User: How can a small helical binder grip a site where oily side chains lie among histidines and charged groups, which are costly to bury without partners? The target is the Gam-like protein of Leptospira interrogans.

Target sequence: MFGNVDTVRERFALSEKQLDEISKINEKHKKEHLKWLQKISPIEIKLEGLLMEPNVDLVKIRKLLVEIGKYSAEIRINQISHRLAIEKVLTQDQKSKIKEQRPESKFPVNLFSPERIILPIQGILH

Starting minibinder: MTFEEIEEAADKALNFIVTLILGDEEDAEEVLEGYSPKEQAIMRAFARYYDTGDLSDLRAYREAIQ

Structure prediction before any mutation:
Amino acid sequence: MFGNVDTVRERFALSEKQLDEISKINEKHKKEHLKWLQKISPIEIKLEGLLMEPNVDLVKIRKLLVEIGKYSAEIRINQISHRLAIEKVLTQDQKSKIKEQRPESKFPVNLFSPERIILPIQGILH
Amino acid sequence: MTFEEIEEAADKALNFIVTLILGDEEDAEEVLEGYSPKEQAIMRAFARYYDTGDLSDLRAYREAIQ
Repeated sequence: MFGNVDTVRERFALSEKQLDEISKINEKHKKEHLKWLQKISPIEIKLEGLLMEPNVDLVKIRKLLVEIGKYSAEIRINQISHRLAIEKVLTQDQKSKIKEQRPESKFPVNLFSPERIILPIQGILH
Repeated sequence: MTFEEIEEAADKALNFIVTLILGDEEDAEEVLEGYSPKEQAIMRAFARYYDTGDLSDLRAYREAIQ
């Protein structure tokens, strides 16, 4: 469900059908996000426990890091799929109204830029 | 947070993401101003992870929803 959608609705003159489509896309993403978040949490707890042991078992740690990487990839695919689905809701005329965001913005800019789609490997490295 | 509270926080964060995709920084600030400071922190952490895909950002999001 949208919180404060009126700003975006007015800027793009979104139809009720477009708003319903966006709501369904958001709901699908939310369900997938929460599912994968729940799968990663117990693995991270186990990893923390292994790192606190007097003798750190690198074999077990590698296995857990691979599993975290697998679920992290699923989350990233869900994010990319969501971004693409939202873009497809707009007509070409509406897309022409999307402002180019500046690089120094305090929010993520260029969310639609293909070169900004990044595999989530950086956080695994500690 | 309860599961219901986490779900609602995700709903709010996704609306914020849609605003970032479709609008601009001013639209996004207007959306955030309608929420409490804790809600805003959760929404920003969600958006950062959504943008970067880094697991450190996912951890920050999980900490924010504690």

Advisor: It has to cover the nonpolar surface while giving the polar groups partners or access to water. All structures and outcomes here are computed rather than measured, with changes in binding reflecting how a prediction model rates each variant's interface. Each step is compared with the parent sequence, the best design up to that point.

User: Binder Glu7 rests against target Leu34, while binder Arg62 touches target Leu37 and Ser41 and forms a salt bridge with Glu44. What do E7D and R62K do?

Advisor: They are predicted to destabilize the complex, so the parent sequence stays. Asp7 pairs with target Lys30 and Lys62 keeps the Glu44 bridge, but both lose their former packing, which charge pairing may not make up for.

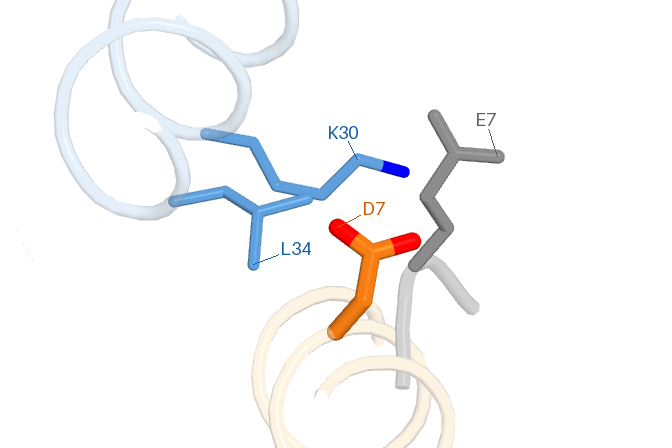
E7D beside target Lys30 and Leu34, with the old side chain gray, the new one orange and target residues blue. In every panel, a dashed line is a polar contact in that particular model; the description keeps to bonds found in a majority of the models.

User: What about E30N with I65Y? Binder Glu30 contacts target Thr7, and binder Ile65 grazes target Leu37.

Advisor: Predicted affinity falls sharply. Neither new side chain finds a steady partner, so the pair seems to give up contact for little in return.

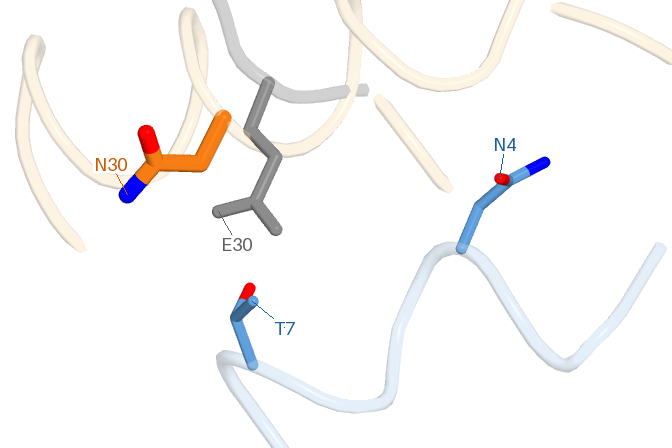
E30N near target Asn4 and Thr7.

User: Binder Leu14 sits among target Asn26, His29, Lys30 and His82, and binder Ile21 meets target Ile86 and Phe112. How do L14F and I21W fare?

Advisor: The variant scores below the parent sequence. Phe14 lacks the His29 contact, Trp21 lies against target His82, Arg83 and Ile86, and the binder shifts. The added bulk may not fit the original seating, though either mutation could be responsible.

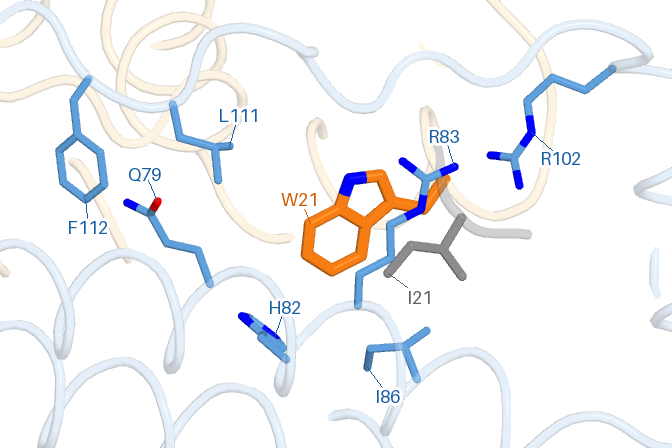
I21W with target His82, Arg83, Ile86, Arg102 and Phe112.

User: And L14E, at that same site, with E29Q? Binder Glu29 pairs with target Lys106 and touches Phe107.

Advisor: That is a large predicted loss. The complex cannot be modelled with confidence, so there are no contacts to interpret. Burying a charge at position 14 is one possible cause.

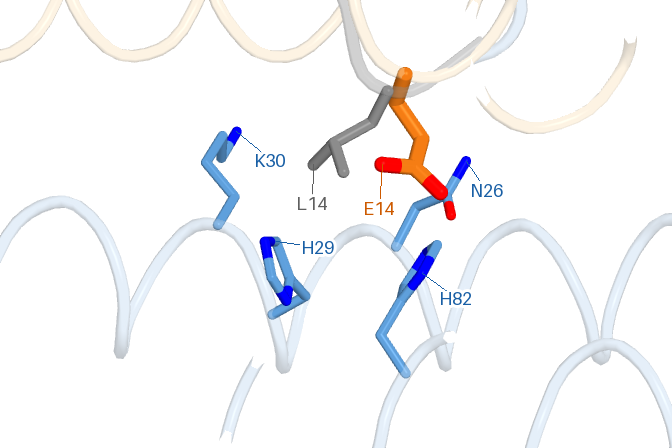
L14E laid onto the earlier pose, among target Asn26, His29, Lys30 and His82.

User: Take E7S and L22I. Binder Glu7 touches target Leu34, and binder Leu22 nestles among target Val8, Phe12, Ile86 and Leu90.

Advisor: Predicted affinity rises, and this becomes the parent sequence. Ser7 hydrogen-bonds to target Lys30, while binder Ile22 keeps leucine's hydrophobic neighbors. The new bond or the different branching could help, but the step doesn't separate them.

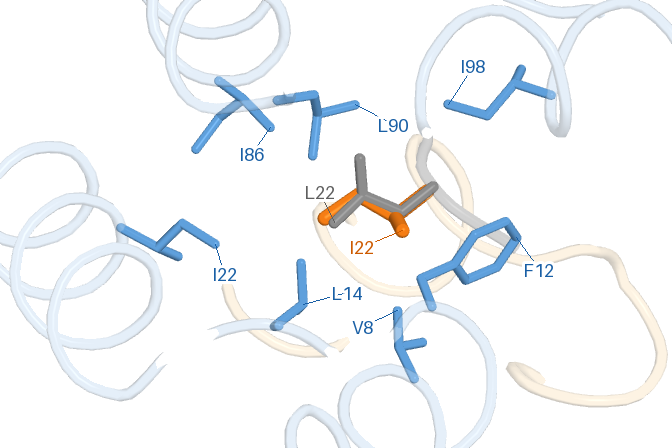
L22I among target Val8, Phe12, Ile86 and Leu90.

User: What does L14F do alone, with binder Leu14 still against target Asn26, His29, Lys30 and His82?

Advisor: It is predicted to stabilize the complex and is carried forward. Phe14 keeps those neighbors and reaches target His33, probably because a broad ring fills this histidine-lined site better. That casts suspicion on Trp21 in the earlier pairing, although the parent sequence has since changed.

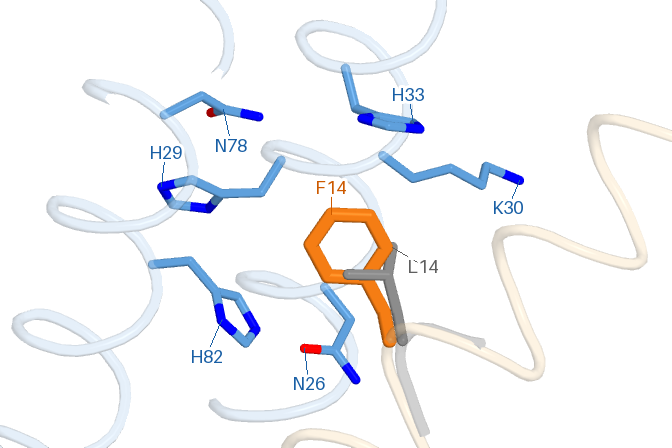
L14F among target Asn26, His29, Lys30, His33 and His82.

User: Suppose F14Y alters that ring while R62K replaces the binder arginine contacting target Leu37, Ser41 and Glu44.

Advisor: The pair is predicted to be strongly deleterious. Tyr14 hydrogen-bonds to target His33, but Lys62 loses the Glu44 bridge and binder Asn15 loses its bond to target Asn26. A poorly accommodated hydroxyl, the missing arginine or both could explain it.

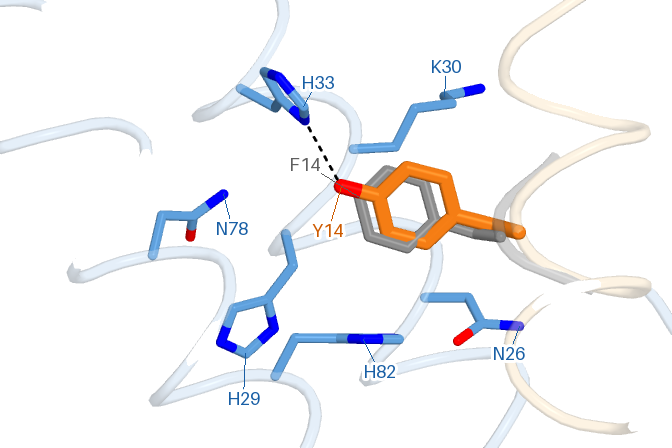
F14Y with target Asn26, His29, Lys30, His33 and His82.

User: Binder Thr19 only brushes target Val8, as binder Asp24, in a loop, does target Arg11. What comes of T19V and D24G?

Advisor: A predicted gain, and both join the parent sequence. Val19 lightly touches target Asn4, Val5 and Val8, and Gly24 skims Arg102. Nearby, the backbones of binder Ile21 and Ile22 now hydrogen-bond to target Arg102, and that of binder Gly23 to target Arg11. Glycine may let the end of the first helix settle, though valine could also contribute.

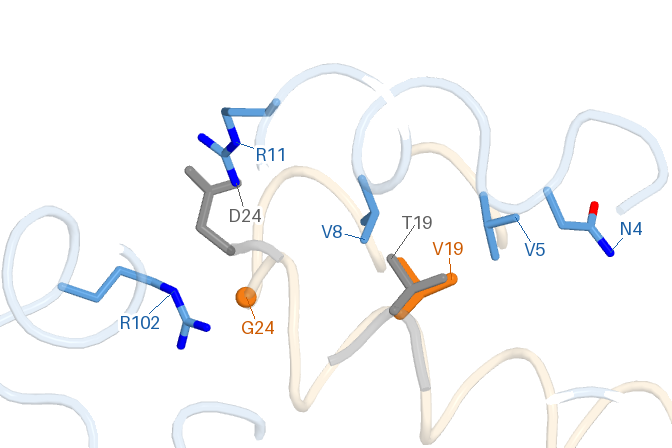
T19V and D24G near target Asn4, Val5, Val8, Arg11 and Arg102.

User: How about F46W and Y61A? Binder Phe46 and Tyr61 both lie against target His33; the tyrosine also hydrogen-bonds to it and touches target Leu37.

Advisor: This scores far below the parent sequence. Neither replacement holds a steady contact, and the binder moves. Alanine is probably too short and tryptophan may fit poorly, but their shares are unknown.

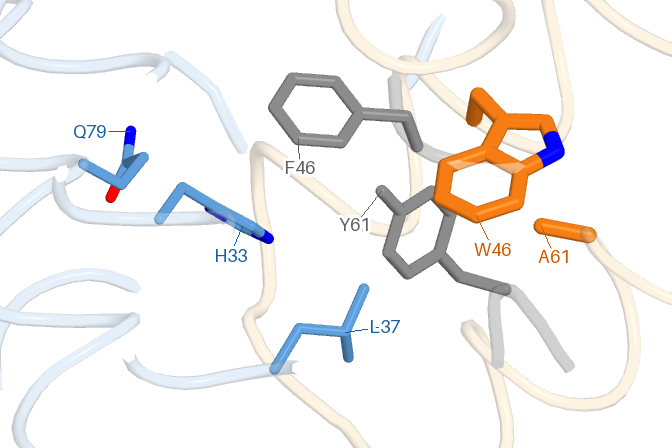
F46W and Y61A near target His33, Leu37 and Gln79.

User: Binder Glu29 now has no lasting contact with the target. What does E29M change?

Advisor: It is predicted to be neutral and isn't kept. Met29 reaches target Ile124, a contact that apparently adds little.

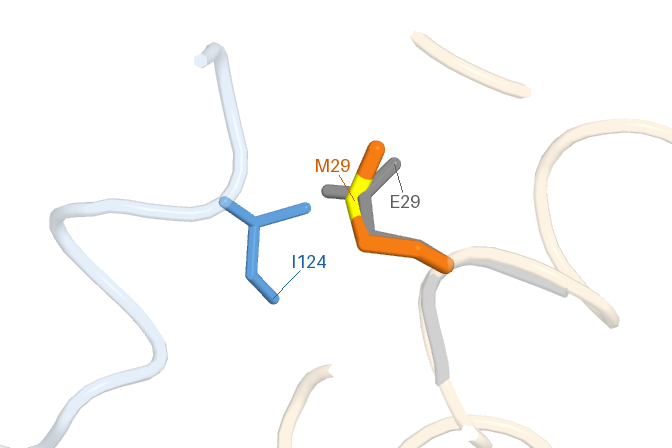
E29M beside target Ile124.

User: Binder Asp11 sits near the like charge of target Glu27, and binder Leu20 grazes target Arg102. What happens with D11E and L20Q?

Advisor: Predicted affinity drops steeply. Glu11 just reaches target Lys30, Gln20 still grazes Arg102, and the binder shifts, losing backbone hydrogen bonds with target Arg11 and Arg76. Such faint contacts at the mutated positions don't explain the shift.

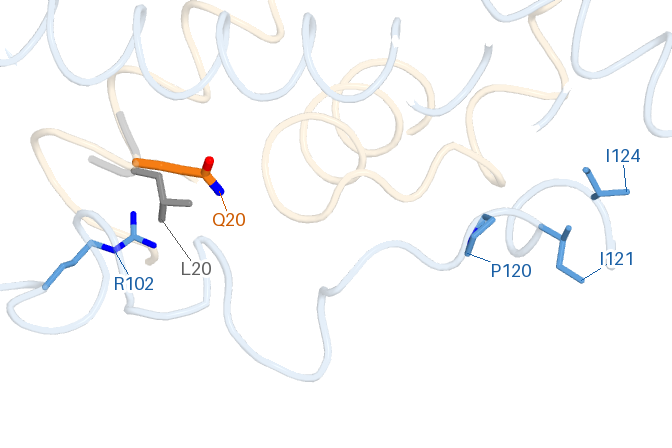
L20Q near target Arg102, Pro120, Ile121 and Ile124.

User: Consider I22L with R44V. Binder Ile22 contacts target Val8, Phe12, Leu14 and Leu90, while binder Arg44 has no steady partner.

Advisor: They are predicted to destabilize the complex greatly. Leu22 retains only Val8 and Phe12, Val44 meets target Phe107, and the pose changes. Isoleucine may suit this patch better, but leucine reaches more of it in the starting design, so R44V or the intervening mutations may matter.

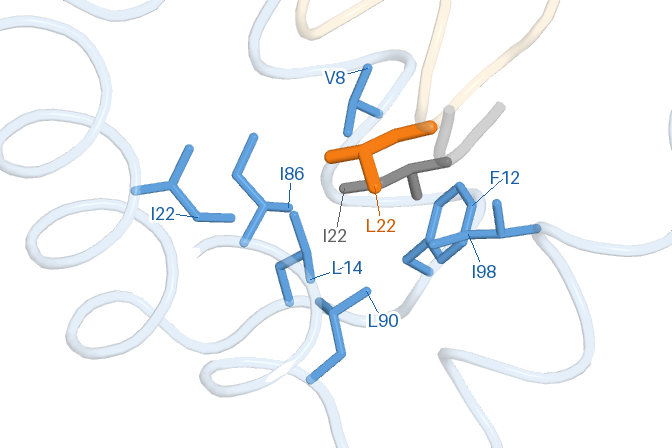
I22L among target Val8, Phe12, Leu14 and Leu90.

User: What of F3I and F14E? Binder Phe3 leans on target Leu34 and Gln38, and binder Phe14 occupies the histidine-lined site.

Advisor: The predicted loss is large. Ile3 keeps its predecessor's neighbors and adds target Leu37, whereas Glu14 holds only target Asn26 in a shifted pose. Losing the ring is the likelier cause, in line with the earlier glutamate here, though neither step isolates it.

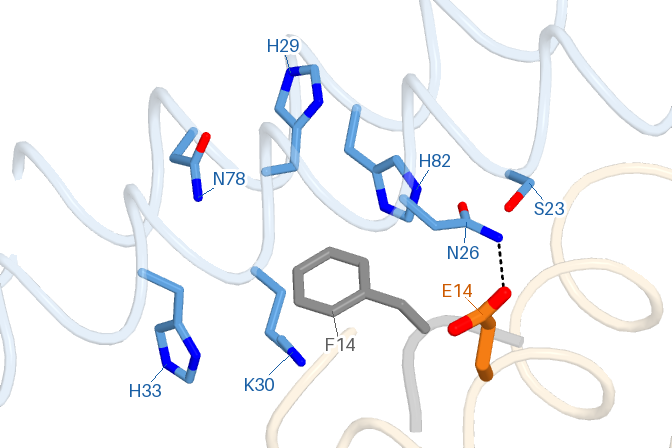
F14E with target Asn26, His29, Lys30, His33 and His82.

User: Binder Arg59 forms a salt bridge with target Glu44. How does R59E compare?

Advisor: It scores far below the parent sequence. Glu59 puts a negative charge beside Glu44, so repulsion likely replaces attraction. Nearby, binder Leu58 and Tyr61 lose packing too.

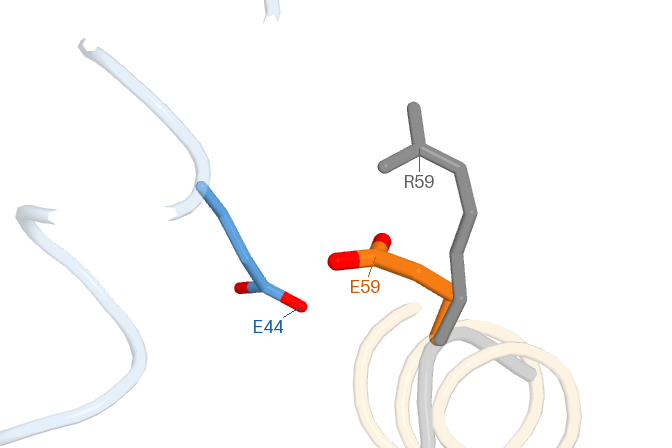
R59E beside target Glu44, with the old binder laid onto the new pose.

User: And V19A with L58I? Binder Val19 skims target Asn4, Val5 and Val8, and binder Leu58 rests on target Ser72.

Advisor: Together they are predicted to be highly deleterious. Ala19 brushes only Val8, Ile58 moves to target Ile40, and binder Tyr49 lets go of target Arg76 and Gln79. Small changes in shape seem enough to reseat the binder.

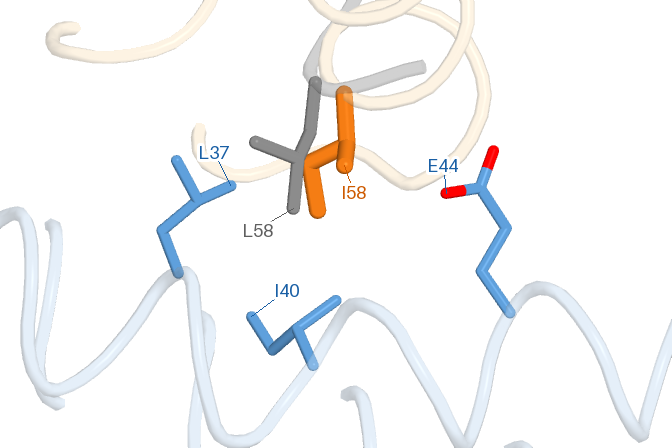
L58I near target Leu37, Ile40 and Glu44, with the old binder laid onto the new pose.

User: Binder Asn15 hydrogen-bonds to target Asn26. What follows from N15A?

Advisor: Predicted affinity falls a long way. Ala15 makes only glancing contact with target Phe2, Asn4, Val5 and Asn26. Its methyl group cannot hydrogen-bond, which suggests that the pairing of the two amides matters.

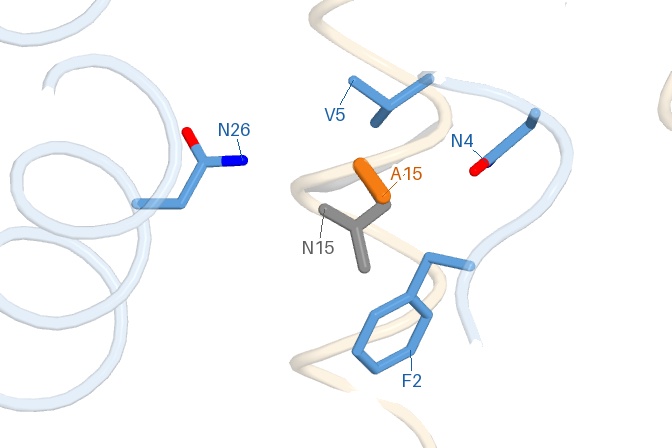
N15A near target Phe2, Asn4, Val5 and Asn26.

User: Binder Tyr50 lies along target Gln79, His82 and Arg83, hydrogen-bonding to the histidine and to the backbone of the other two. What does Y50D do?

Advisor: It brings a heavy predicted loss. Asp50 bonds to target His29 and His33 instead. A short carboxylate presumably cannot replace a ring that both covers surface and positions a hydroxyl.

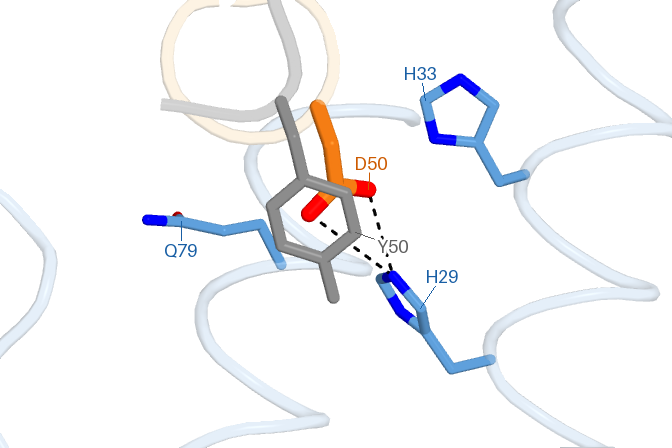
Y50D with target His29, His33 and Gln79, the old binder laid onto the new pose.

User: How do L20I and E29F fare, given that binder Leu20 grazes target Arg102 and binder Glu29 has no steady partner?

Advisor: They score about level with the parent sequence, which stays. Ile20 meets target Phe107, and Phe29 finds nothing lasting. Contact with Phe107 appears to offer little here.

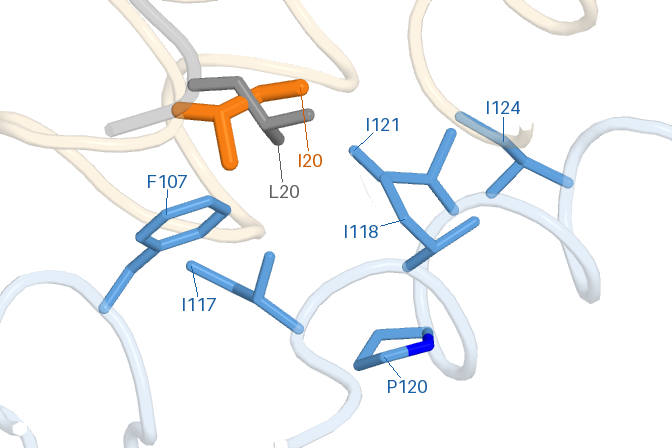
L20I near target Phe107, Ile117, Pro120 and Ile124.

User: What if L20Q replaces that leucine while Y61F replaces the binder tyrosine that bonds to target His33 and touches Leu37?

Advisor: Predicted affinity falls. Gln20 makes a backbone hydrogen bond with target Arg102, but Phe61 loses His33 and scarcely reaches Leu37 as the binder shifts. The missing hydroxyl is a plausible cause, though L20Q also appears in an earlier loss.

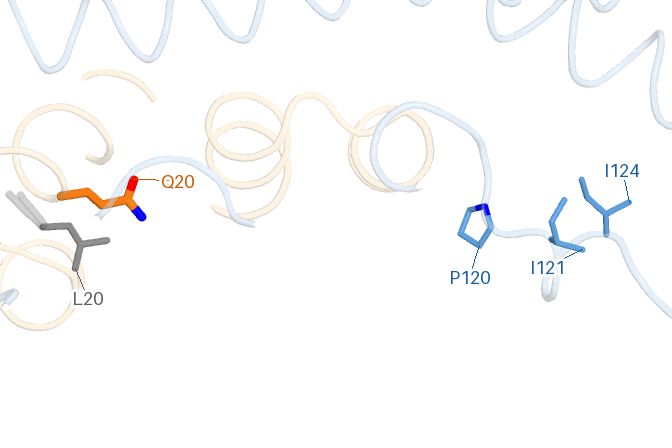
L20Q near target Pro120, Ile121 and Ile124.

User: Which design comes out best overall?

Advisor: The one carrying E7S, L14F, T19V, L22I and D24G. It scores far above the start, and its interface is modelled with confidence.

Its sequence: MTFEEISEAADKAFNFIVVLIIGGEEDAEEVLEGYSPKEQAIMRAFARYYDTGDLSDLRAYREAIQ

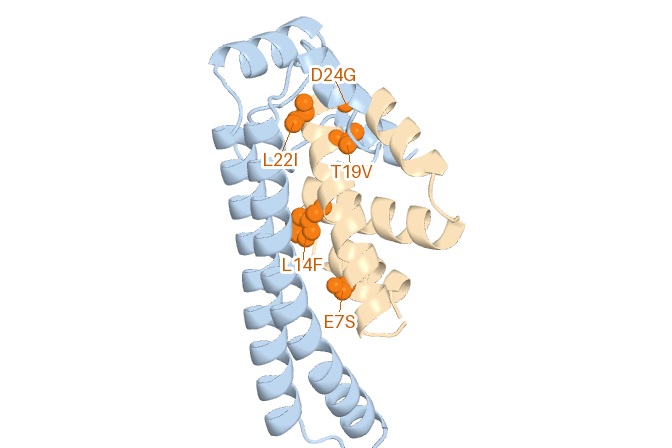
The final complex, with the target pale blue, the binder pale orange and side chains that differ from the start as orange spheres.

User: So what does this target want from a binder?

Advisor: On the binder's first helix, the predictions favor a nonpolar aromatic ring at position 14 among the target's histidines, an amide at 15 to pair with target Asn26, and branched hydrophobic residues at 18 and 22, facing target Ile86 and Phe12 respectively. They also favor Val19 together with Gly24, which come with backbone hydrogen bonds to target Arg11 and Arg102.

On the other helices, they favor binder Tyr50 against target Gln79, His82 and Arg83, and a positive charge at binder position 59 facing target Glu44. Binder Phe46 and Tyr61 around target His33, and binder Arg62 by target Leu37 and Glu44, also look worth keeping, though that evidence comes from paired mutations.

The predictions argue against acidic residues at binder positions 14, 50 and 59, against trimming Asn15 and, less certainly, against a bulky ring at 21. Position 29 tolerates hydrophobic replacements without a predicted gain. In every step where the binder's pose shifts, predicted affinity falls, so the favored changes improve the local fit while preserving the existing seating.